Client: The binder, an antibody Fv, covers several strands, neighboring loops and the C-terminal tail of a DUF424 domain-containing protein from unclassified Candidatus Bathyarchaeota.

Target: MSIKYSGTQAIVAICDEELLGKTLRDGRIVFHISEEFYGGQLMDVDTALEIAAQYSVVNMVGERVVSRAIELGMVHKAAVIRISGVPHAMILKTWL

Starting design: VH: QVQLVQSGAEVKKPGASVKVSCKASGYNFTDYDINWMRQAPGQGLEWMGWIDTKNGKPTYADKFQGRVTFTLDTSISTAYMELSRLRSDDTAVYYCARGGNLLDPEDEAKWGQGTLVTVSS VL: DVVMTQSPLSLPVTLGQPASISCRSSQSLYLFLDVYLLHWYLQKPGQSPQLLIYLASKRAWGVPDRFSGSGSGTDFTLKISRVEAEDVGVYYCMQSLNVPYTFGQGTKLEIK

Co-folded model of the target and the binder:
């Protein structure tokens, strides 16, 4: 898990541990799971999602973190994109 | 259904204060923050700030800092905006809005109907 | 503050013809990956504003596919492929990357 900033927005980035640094390819889609963006503190999924629940912008990759986020109602399953079978989801709560 | 119903139009003199209410229904009030905007007649929109409905902490745009106060009464699912030391250029329609998760098709932002505040001498 | 500049400010269009509205921000609206916090609103006469396009290019629920958004960085465009009478109103771009959130001046679309 890592926390980054763009402008005034805090961004929580989470990926399943085994995916870090890998590149997913699915037809024309190429998605690199950057250590720069997703790398940070290692923790269990429920701890990571408990922290992420405090933020408006969350980006997550991997079956464990995404499936658990859906179970907790943090992510609507219709908003999940799969790249080479690996789920990716975002939370984007705006004040408008 | 999600609804935000604002208080009625107000006419004020310069130097007075106005308090606009925004009553929410159809959802859990403390799950969503309330934003305030205004629109002067014939002009564009201006964001005034927002209030966190879980803890009551406001954030004000710098232009309004010191003149605007956002408050809540969570027992009646209502947010308030009070603007003090009114000037004629504060004449506008004031809107409240509830945000949403942009990536959830069932969680859309909703706006109140607007409240006209007229400041005239 | 992030300044949002729209062009044109007045847009008379013949029914059935395309329309295009430009929005430029004084700073990049980049959030992460390919996501930009730039949104388009339509305010129809006598109504409160409604979300039309979010994240530069995604249509809000119930928005017809004749509306499209594009752009990146500081330059964004809203297009209407075939203008209909119900499209009349004022179009605003808005950024939500930096507080205070700021709107463009508005583009008034009219049928001529």
């Amino acid at each position: 898990m890592s926390i980054k900033y763009s402008g005034t927005q805090a961004i929580v980035a989470i990926c399943d541990e085994e995916l870090l640094g890998k590149t997913l390819r699915d037809g024309r889609i190429v998605f690199h799971i950057s250590e720069e963006f997703y790398g940070g503190q290692l923790m269990d999924v429920d701890t990571a999602l408990e922290i992420a629940a405090q933020y408006s912008v969350v980006n997550m990759v991997g079956e464990r973190v995404v499936s658990r986020a859906i179970e907790l109602g943090m992510v609507h399953k219709a908003a999940v994109i799969r790249i080479s079978g690996v789920p990716h989801a975002m939370i984007l709560k705006t004040w408008l | 259904q999600v609804q935000l119903v604002q208080s009625g139009a107000e006419v004020k003199k310069p130097g007075a204060s106005v308090k606009v209410s925004c009553k929410a229904s159809g959802y859990n009030f403390t799950d969503y923050d309330i934003n305030w905007m205004r629109q002067a007649p014939g002009q564009g929109l201006e964001w005034m700030g927002w209030i966190d409905t879980k803890n009551g902490k406001p954030t004000y745009a710098d232009k309004f800092q010191g003149r605007v106060t956002f408050t809540l009464d969570t027992s009646i699912s209502t947010a308030y905006m009070e603007l003090s030391r009114l000037r004629s250029d504060d004449t506008a329609v004031y809107y409240c809005a509830r945000g949403g998760n942009l990536l959830d098709p069932e969680d859309e932002a909703k706006w109140g109907q607007g409240t006209l505040v007229t400041v005239s001498s | 503050d992030v300044v949002m500049t729209q062009s044109p400010l007045s847009l008379p269009v013949t029914l059935g013809q395309p329309a295009s509205i430009s929005c430029r921000s004084s700073q990049s609206l980049y959030l992460f990956l390919d996501v930009y916090l730039l949104h388009w609103y339509l305010q129809k006469p006598g109504q409160s504003p409604q979300l039309l396009i979010y994240l530069a290019s995604k249509r809000a629920w119930g928005v017809p596919d004749r509306f499209s958004g594009s752009g990146s960085g500081t330059d964004f465009t809203l297009k209407i492929s075939r203008v209909e009478a119900e499209d009349v109103g004022v179009y605003y771009c808005m950024q939500s990357l930096n507080v205070p959130y700021t709107f463009g001046q508005g583009t008034k679309l009219e049928i001529k």

How should I read the variants?

Consultant: Structures and binding effects alike are computed estimates, untested by experiment. H: and L: mark the binder's heavy and light chains, each numbered sequentially; unprefixed residues are the target's. Each variant is compared with the template, the best design so far.

Client: H:N35 touches W95 and L96, H:L102 contacts L92 and T94, L:L31 meets Q9 and I11, and L:N98 hydrogen-bonds to T8. What about H:N35→V, H:L102→T, L:L31→T and L:N98→T?

Consultant: The variant ranks lower. Its placement on the target is uncertain, so contacts cannot explain the loss.

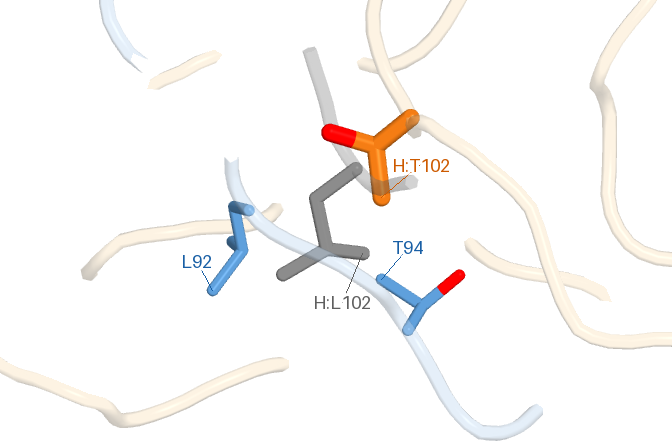
H:L102→T near L92 and T94, with the old side chain gray, the new orange and target residues blue. Only one of the repeated predictions is pictured each time, with dashes for its possible hydrogen bonds; the discussion ignores those that don't recur across predictions.

Client: And L:L97→I, where leucine lies against S6 and Q9 and hydrogen-bonds to T8?

Consultant: It is predicted to be tolerated, leaving the template unchanged. Isoleucine loses the Q9 packing but keeps S6 and the T8 bonds, which use the binder's backbone and probably depend little on side-chain shape.

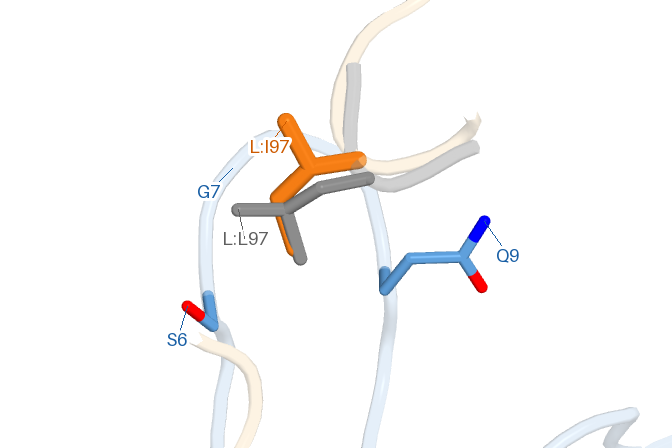
L:L97→I beside S6, G7 and Q9.

Client: L:F32 nestles among I11, F37, V57, N59 and M90. How does L:F32→I fare?

Consultant: It ranks about level and is not adopted. Only the V57 contact disappears, suggesting that this largely hydrophobic patch does not require an aromatic ring.

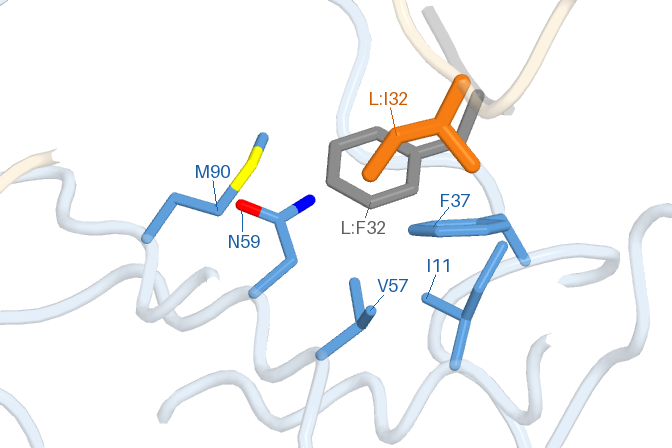
L:F32→I among I11, F37, V57, N59 and M90.

Client: What of H:N101→R, replacing an asparagine hydrogen-bonded to the L92 backbone?

Consultant: That is a predicted gain and becomes the template. Arginine only grazes G73, I91, L92 and K93, so the contacts offer no clear reason.

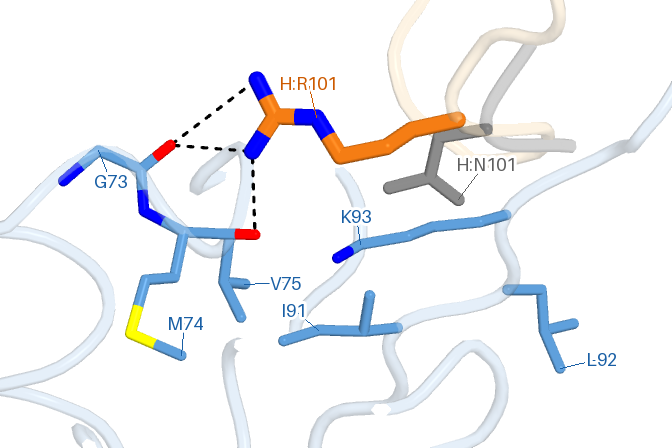
H:N101→R near G73, I91, L92 and K93.

Client: What about H:N35→M, H:G100→Q, H:P105→L and L:N98→Y?

Consultant: H:N35 touches L96, H:G100 brushes L92 through T94, H:P105 has no lasting contact, and L:N98 skims G7 and T8. The combination is expected to reduce affinity. Methionine meets W95 and L96, glutamine L96, and tyrosine G7, while leucine brushes A78. H:A109 loses L96, perhaps because added bulk crowds the tail.

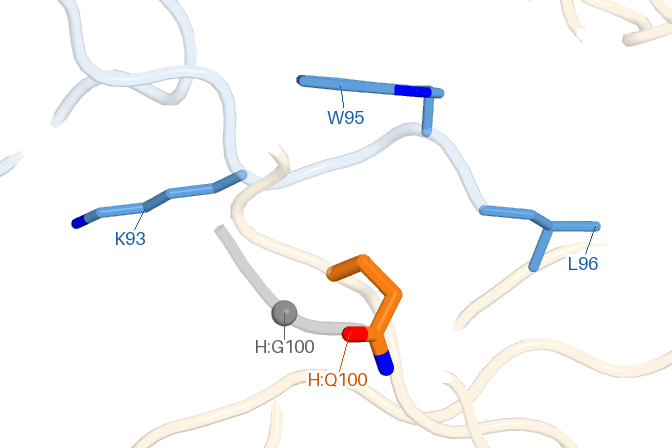
H:G100→Q near K93, W95 and L96, with the old binder overlaid on the new pose.

Client: L:L31 now rests against Q9, I11 and V57. What does L:L31→I do?

Consultant: It gives a predicted loss. Isoleucine retains only I11. Despite new contacts elsewhere, hydrogen bonds from L:S96 to Q9 and between the L:L97 and T8 backbones disappear. Branching nearer the backbone may disturb the neighboring loop's fit.

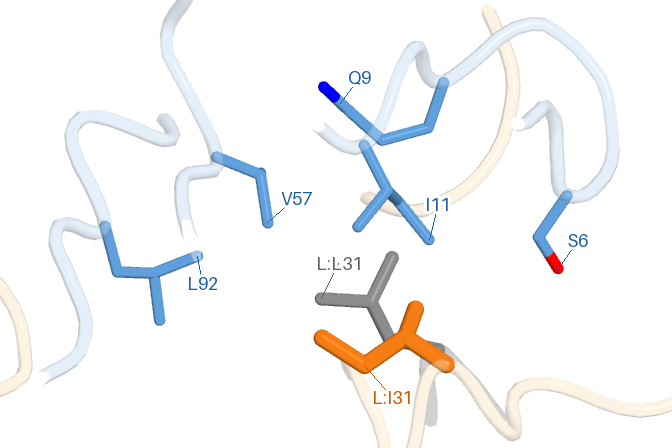
L:L31→I beside Q9, I11 and V57.

Client: And L:N98→I, at that light contact with G7 and T8?

Consultant: This ranks lower. Isoleucine skims the same residues, leaving the difference unexplained.

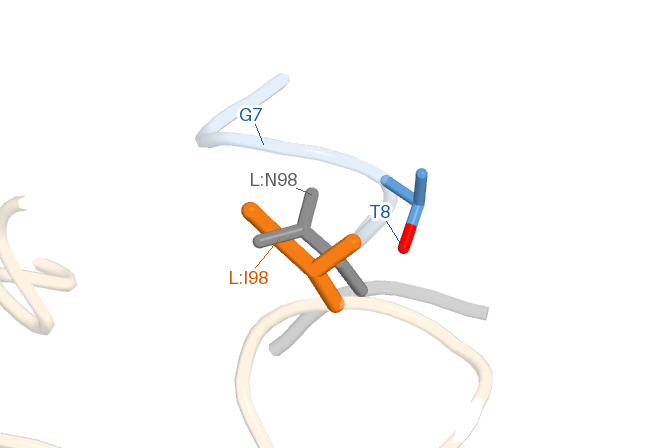
L:N98→I beside G7 and T8.

Client: What happens with H:G99→S, H:L102→T, H:L103→P and L:L33→D?

Consultant: H:G99 brushes W95 and L96, H:L102 packs and pairs backbones with L92, H:L103 covers M90 and L92, and L:L33 touches F31. The variant is expected to be a much stronger binder, and all four replacements enter the template. Serine meets K93, threonine touches A79 and hydrogen-bonds to W95 through its backbone, proline keeps M90 and L92, and aspartate makes only glancing contacts. H:E108 and H:A109 also gain W95. A reshaped heavy-chain CDR3 loop may hold the tail better, though no replacement can be credited alone.

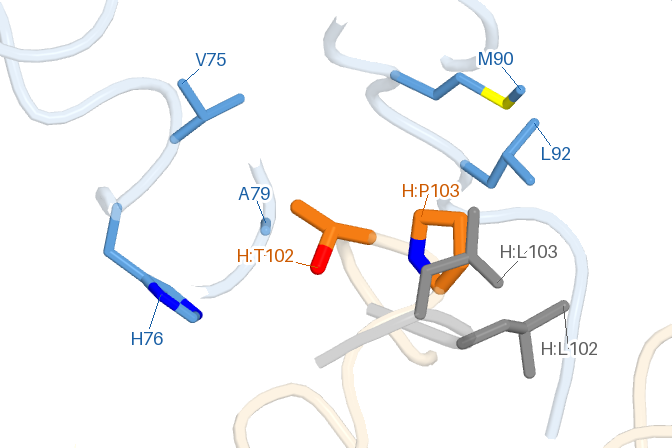
H:L102→T and H:L103→P near A79, M90 and L92, with the old binder overlaid on the new pose.

Client: H:S99 touches K93, H:E108 touches W95, L:F32 fills the hydrophobic patch, and L:V99 bonds to T8. How about H:S99→T, H:E108→L, L:F32→L and L:V99→L?

Consultant: Together they are predicted to be damaging. The K93 and T8 contacts survive, but H:L108 scarcely reaches W95, L:L32 keeps only I11 and M90, and L:Y101 loses its Q9 bond. These losses may outweigh new contacts with T94.

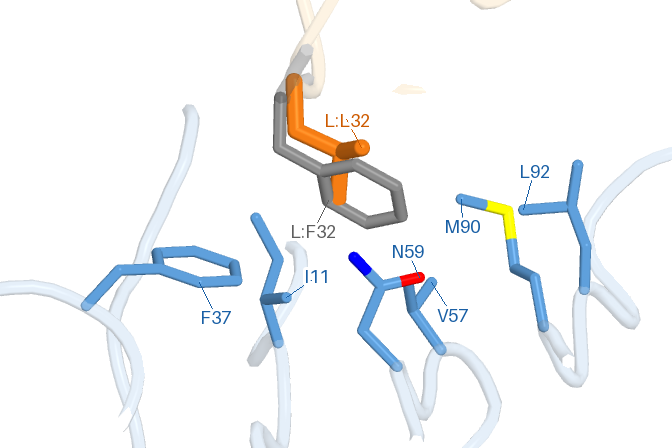
L:F32→L among I11, F37, V57, N59 and M90.

Client: What about H:N35→V alone, where asparagine sits against L96?

Consultant: The predicted loss is large. Valine still touches L96, but H:S99 loses K93 and H:T102 loses its W95 bond. The polar asparagine may support the heavy-chain CDR3 conformation.

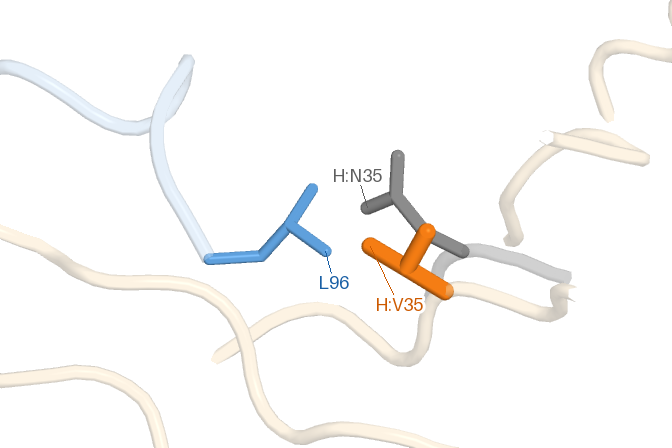
H:N35→V beside L96.

Client: And H:D31→F, H:N35→P, L:L31→R and L:L97→Y?

Consultant: The original residues respectively graze K93, touch L96, touch I11 and grip the stretch from S6 to Q9. The variant ranks far lower and has no reliable modeled arrangement. Proline in a strand or a charge beside I11 could be responsible, but that is conjecture.

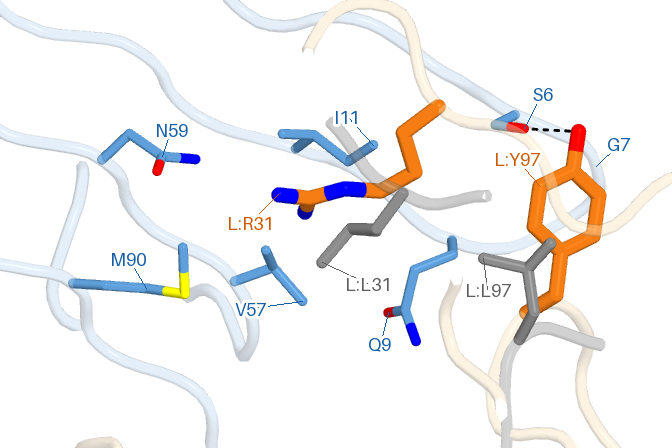
L:L97→Y and L:L31→R near S6, G7, Q9 and I11.

Client: H:D33 brushes S56 and K93, L:L31 and L:F32 share the hydrophobic patch, and L:Y101 bonds to Q9. What follows from H:D33→H, L:L31→Q, L:F32→E and L:Y101→T?

Consultant: A much weaker binder is expected. The antibody shifts: histidine meets K93, glutamine bonds to N59, glutamate to S34, and threonine touches T94. H:E108 and H:A109 release W95. The new polar contacts probably compensate poorly for lost hydrophobic packing.

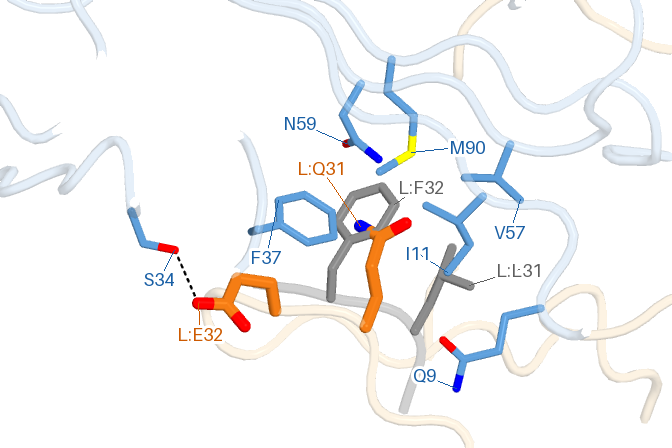
L:F32→E and L:L31→Q near I11, S34, F37 and N59.

Client: H:R101 now hydrogen-bonds to the backbones of G73 and L92. What does H:R101→A do?

Consultant: It is expected to reduce affinity sharply. Alanine makes neither bond, and H:T102 switches from A79 and W95 to the M90 and L92 backbone. Arginine's reach toward G73 likely helps keep the loop in position.

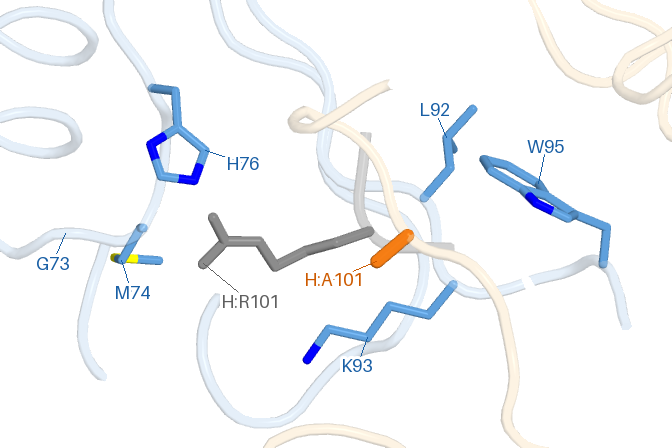
H:R101→A near G73, L92, K93 and W95.

Client: How about H:D31→K, H:T102→Y, H:D104→E and L:L55→F?

Consultant: H:D31 skims K93, H:T102 contacts A79 and W95, H:D104 lies against A78 and A79, and L:L55 touches L92. This set is predicted to be severely damaging. Both new rings meet L92 and W95, but lysine has no stable partner and glutamate merely brushes G73. H:R101 loses its G73 and L92 bonds and approaches the similarly charged K93, suggesting a displaced loop.

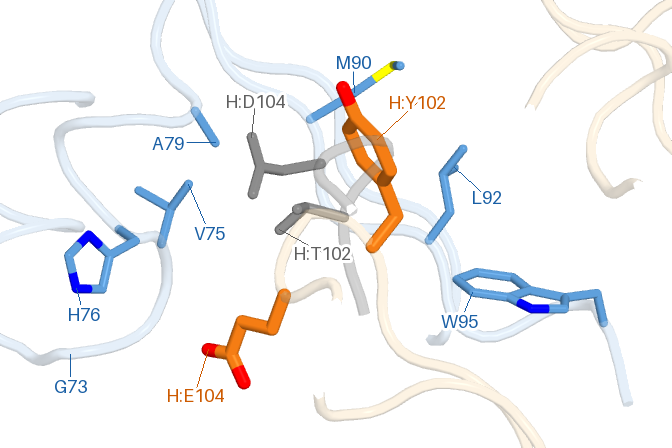
H:T102→Y and H:D104→E near G73, A79, L92 and W95.

Client: H:N55 has no consistent contact, L:L31 touches I11, and L:N98 and L:Y101 bond to T8 and Q9 respectively. What of H:N55→K, L:L31→F, L:N98→D and L:Y101→V?

Consultant: That ranks far lower, with no dependable pose to inspect. Aspartate and valine lack the original side-chain hydrogen-bond donors, which may contribute.

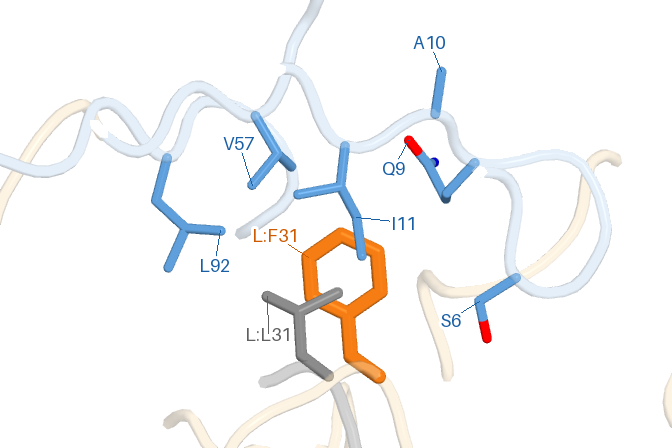
L:L31→F near Q9, I11 and V57.

Client: And H:R101→K, L:F32→P, L:Y54→R and L:S96→H?

Consultant: In the template, H:R101 bonds to G73 and L92, L:F32 occupies the hydrophobic patch, L:Y54 rests on W95, and L:S96 bonds to Q9 and T94. A large loss is predicted. The new contacts are uncertain, and with several anchoring regions changed together, no single cause stands out.

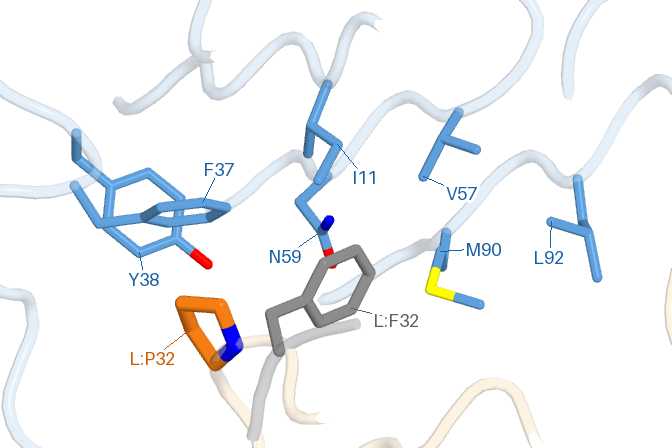
L:F32→P among I11, F37, V57, N59 and M90.

Client: What about H:N55→W, H:R101→Y, H:T102→V and L:L37→N?

Consultant: H:N55 lacks a steady partner, H:R101 holds G73 and L92, H:T102 meets A79 and W95, and L:L37 grazes Q9 and T94. The variant is expected to bind much more weakly. Tryptophan reaches Q54, while tyrosine bonds to M74, valine to L92 and asparagine to T94. However, H:P103 leaves M90 and L92 for V75 and H76, so the new bonds may come at the cost of the loop's fit.

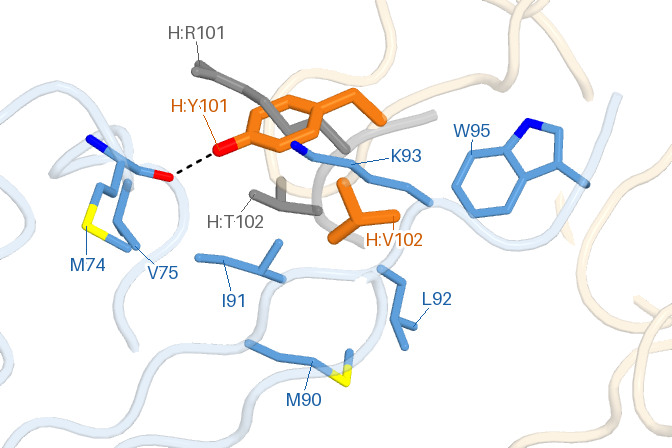
H:R101→Y and H:T102→V near M74, I91, L92, K93 and W95.

Client: How does L:L55→T fare, where leucine leans on L92?

Consultant: It ranks lower. Threonine hardly reaches L92, H:S99 loses K93, and H:T102 loses A79 and W95. The longer, nonpolar leucine may help seat the strand leading into the tail.

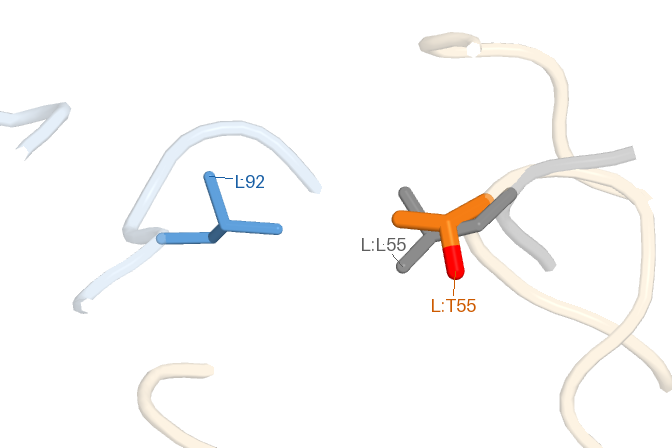
L:L55→T beside L92.

Client: Which design ranks highest overall?

Consultant: The one carrying H:G99→S, H:N101→R, H:L102→T, H:L103→P and L:L33→D. It ranks far above the start, and its interface is predicted with confidence.

Final design: VH: QVQLVQSGAEVKKPGASVKVSCKASGYNFTDYDINWMRQAPGQGLEWMGWIDTKNGKPTYADKFQGRVTFTLDTSISTAYMELSRLRSDDTAVYYCARSGRTPDPEDEAKWGQGTLVTVSS VL: DVVMTQSPLSLPVTLGQPASISCRSSQSLYLFDDVYLLHWYLQKPGQSPQLLIYLASKRAWGVPDRFSGSGSGTDFTLKISRVEAEDVGVYYCMQSLNVPYTFGQGTKLEIK

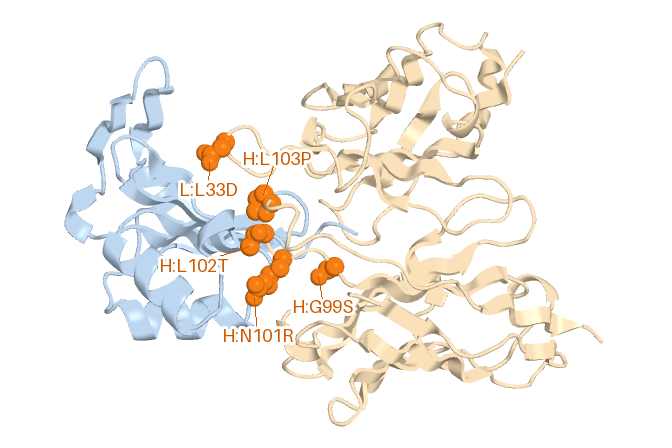
The final complex, with the target pale blue, the binder pale orange and side chains differing from the start as orange spheres.

Client: So what does this target want from a binder?

Consultant: The predictions favor a heavy-chain CDR3 fitted against the stretch from M90 to L96, with a long hydrogen-bond donor, H:R101, reaching G73. Compact H:S99, H:T102 and H:P103 are supported only as a group, together with L:D33. The tail's W95 and L96 sit among largely nonpolar neighbors, including H:A109, H:W111 and L:Y54, yet polar H:N35 is strongly preferred to valine.

On the light chain, they favor leucine at L:31 against I11 and at L:55 against L92, plus phenylalanine or isoleucine at L:32 in the hydrophobic patch. L:S96 through L:V99, along with L:Y101, supply hydrogen bonds to T8 and Q9, with asparagine preferred at L:98.

They argue against trimming H:R101 to alanine, and against the beta-branched replacements tried at H:35, L:31, L:55 and L:98. Charges at L:31 or L:32 and added bulk at H:100 or H:102 also look unfavorable, though these appear only in combinations. Extra contacts seem to be worth little when they displace the loops already holding the target.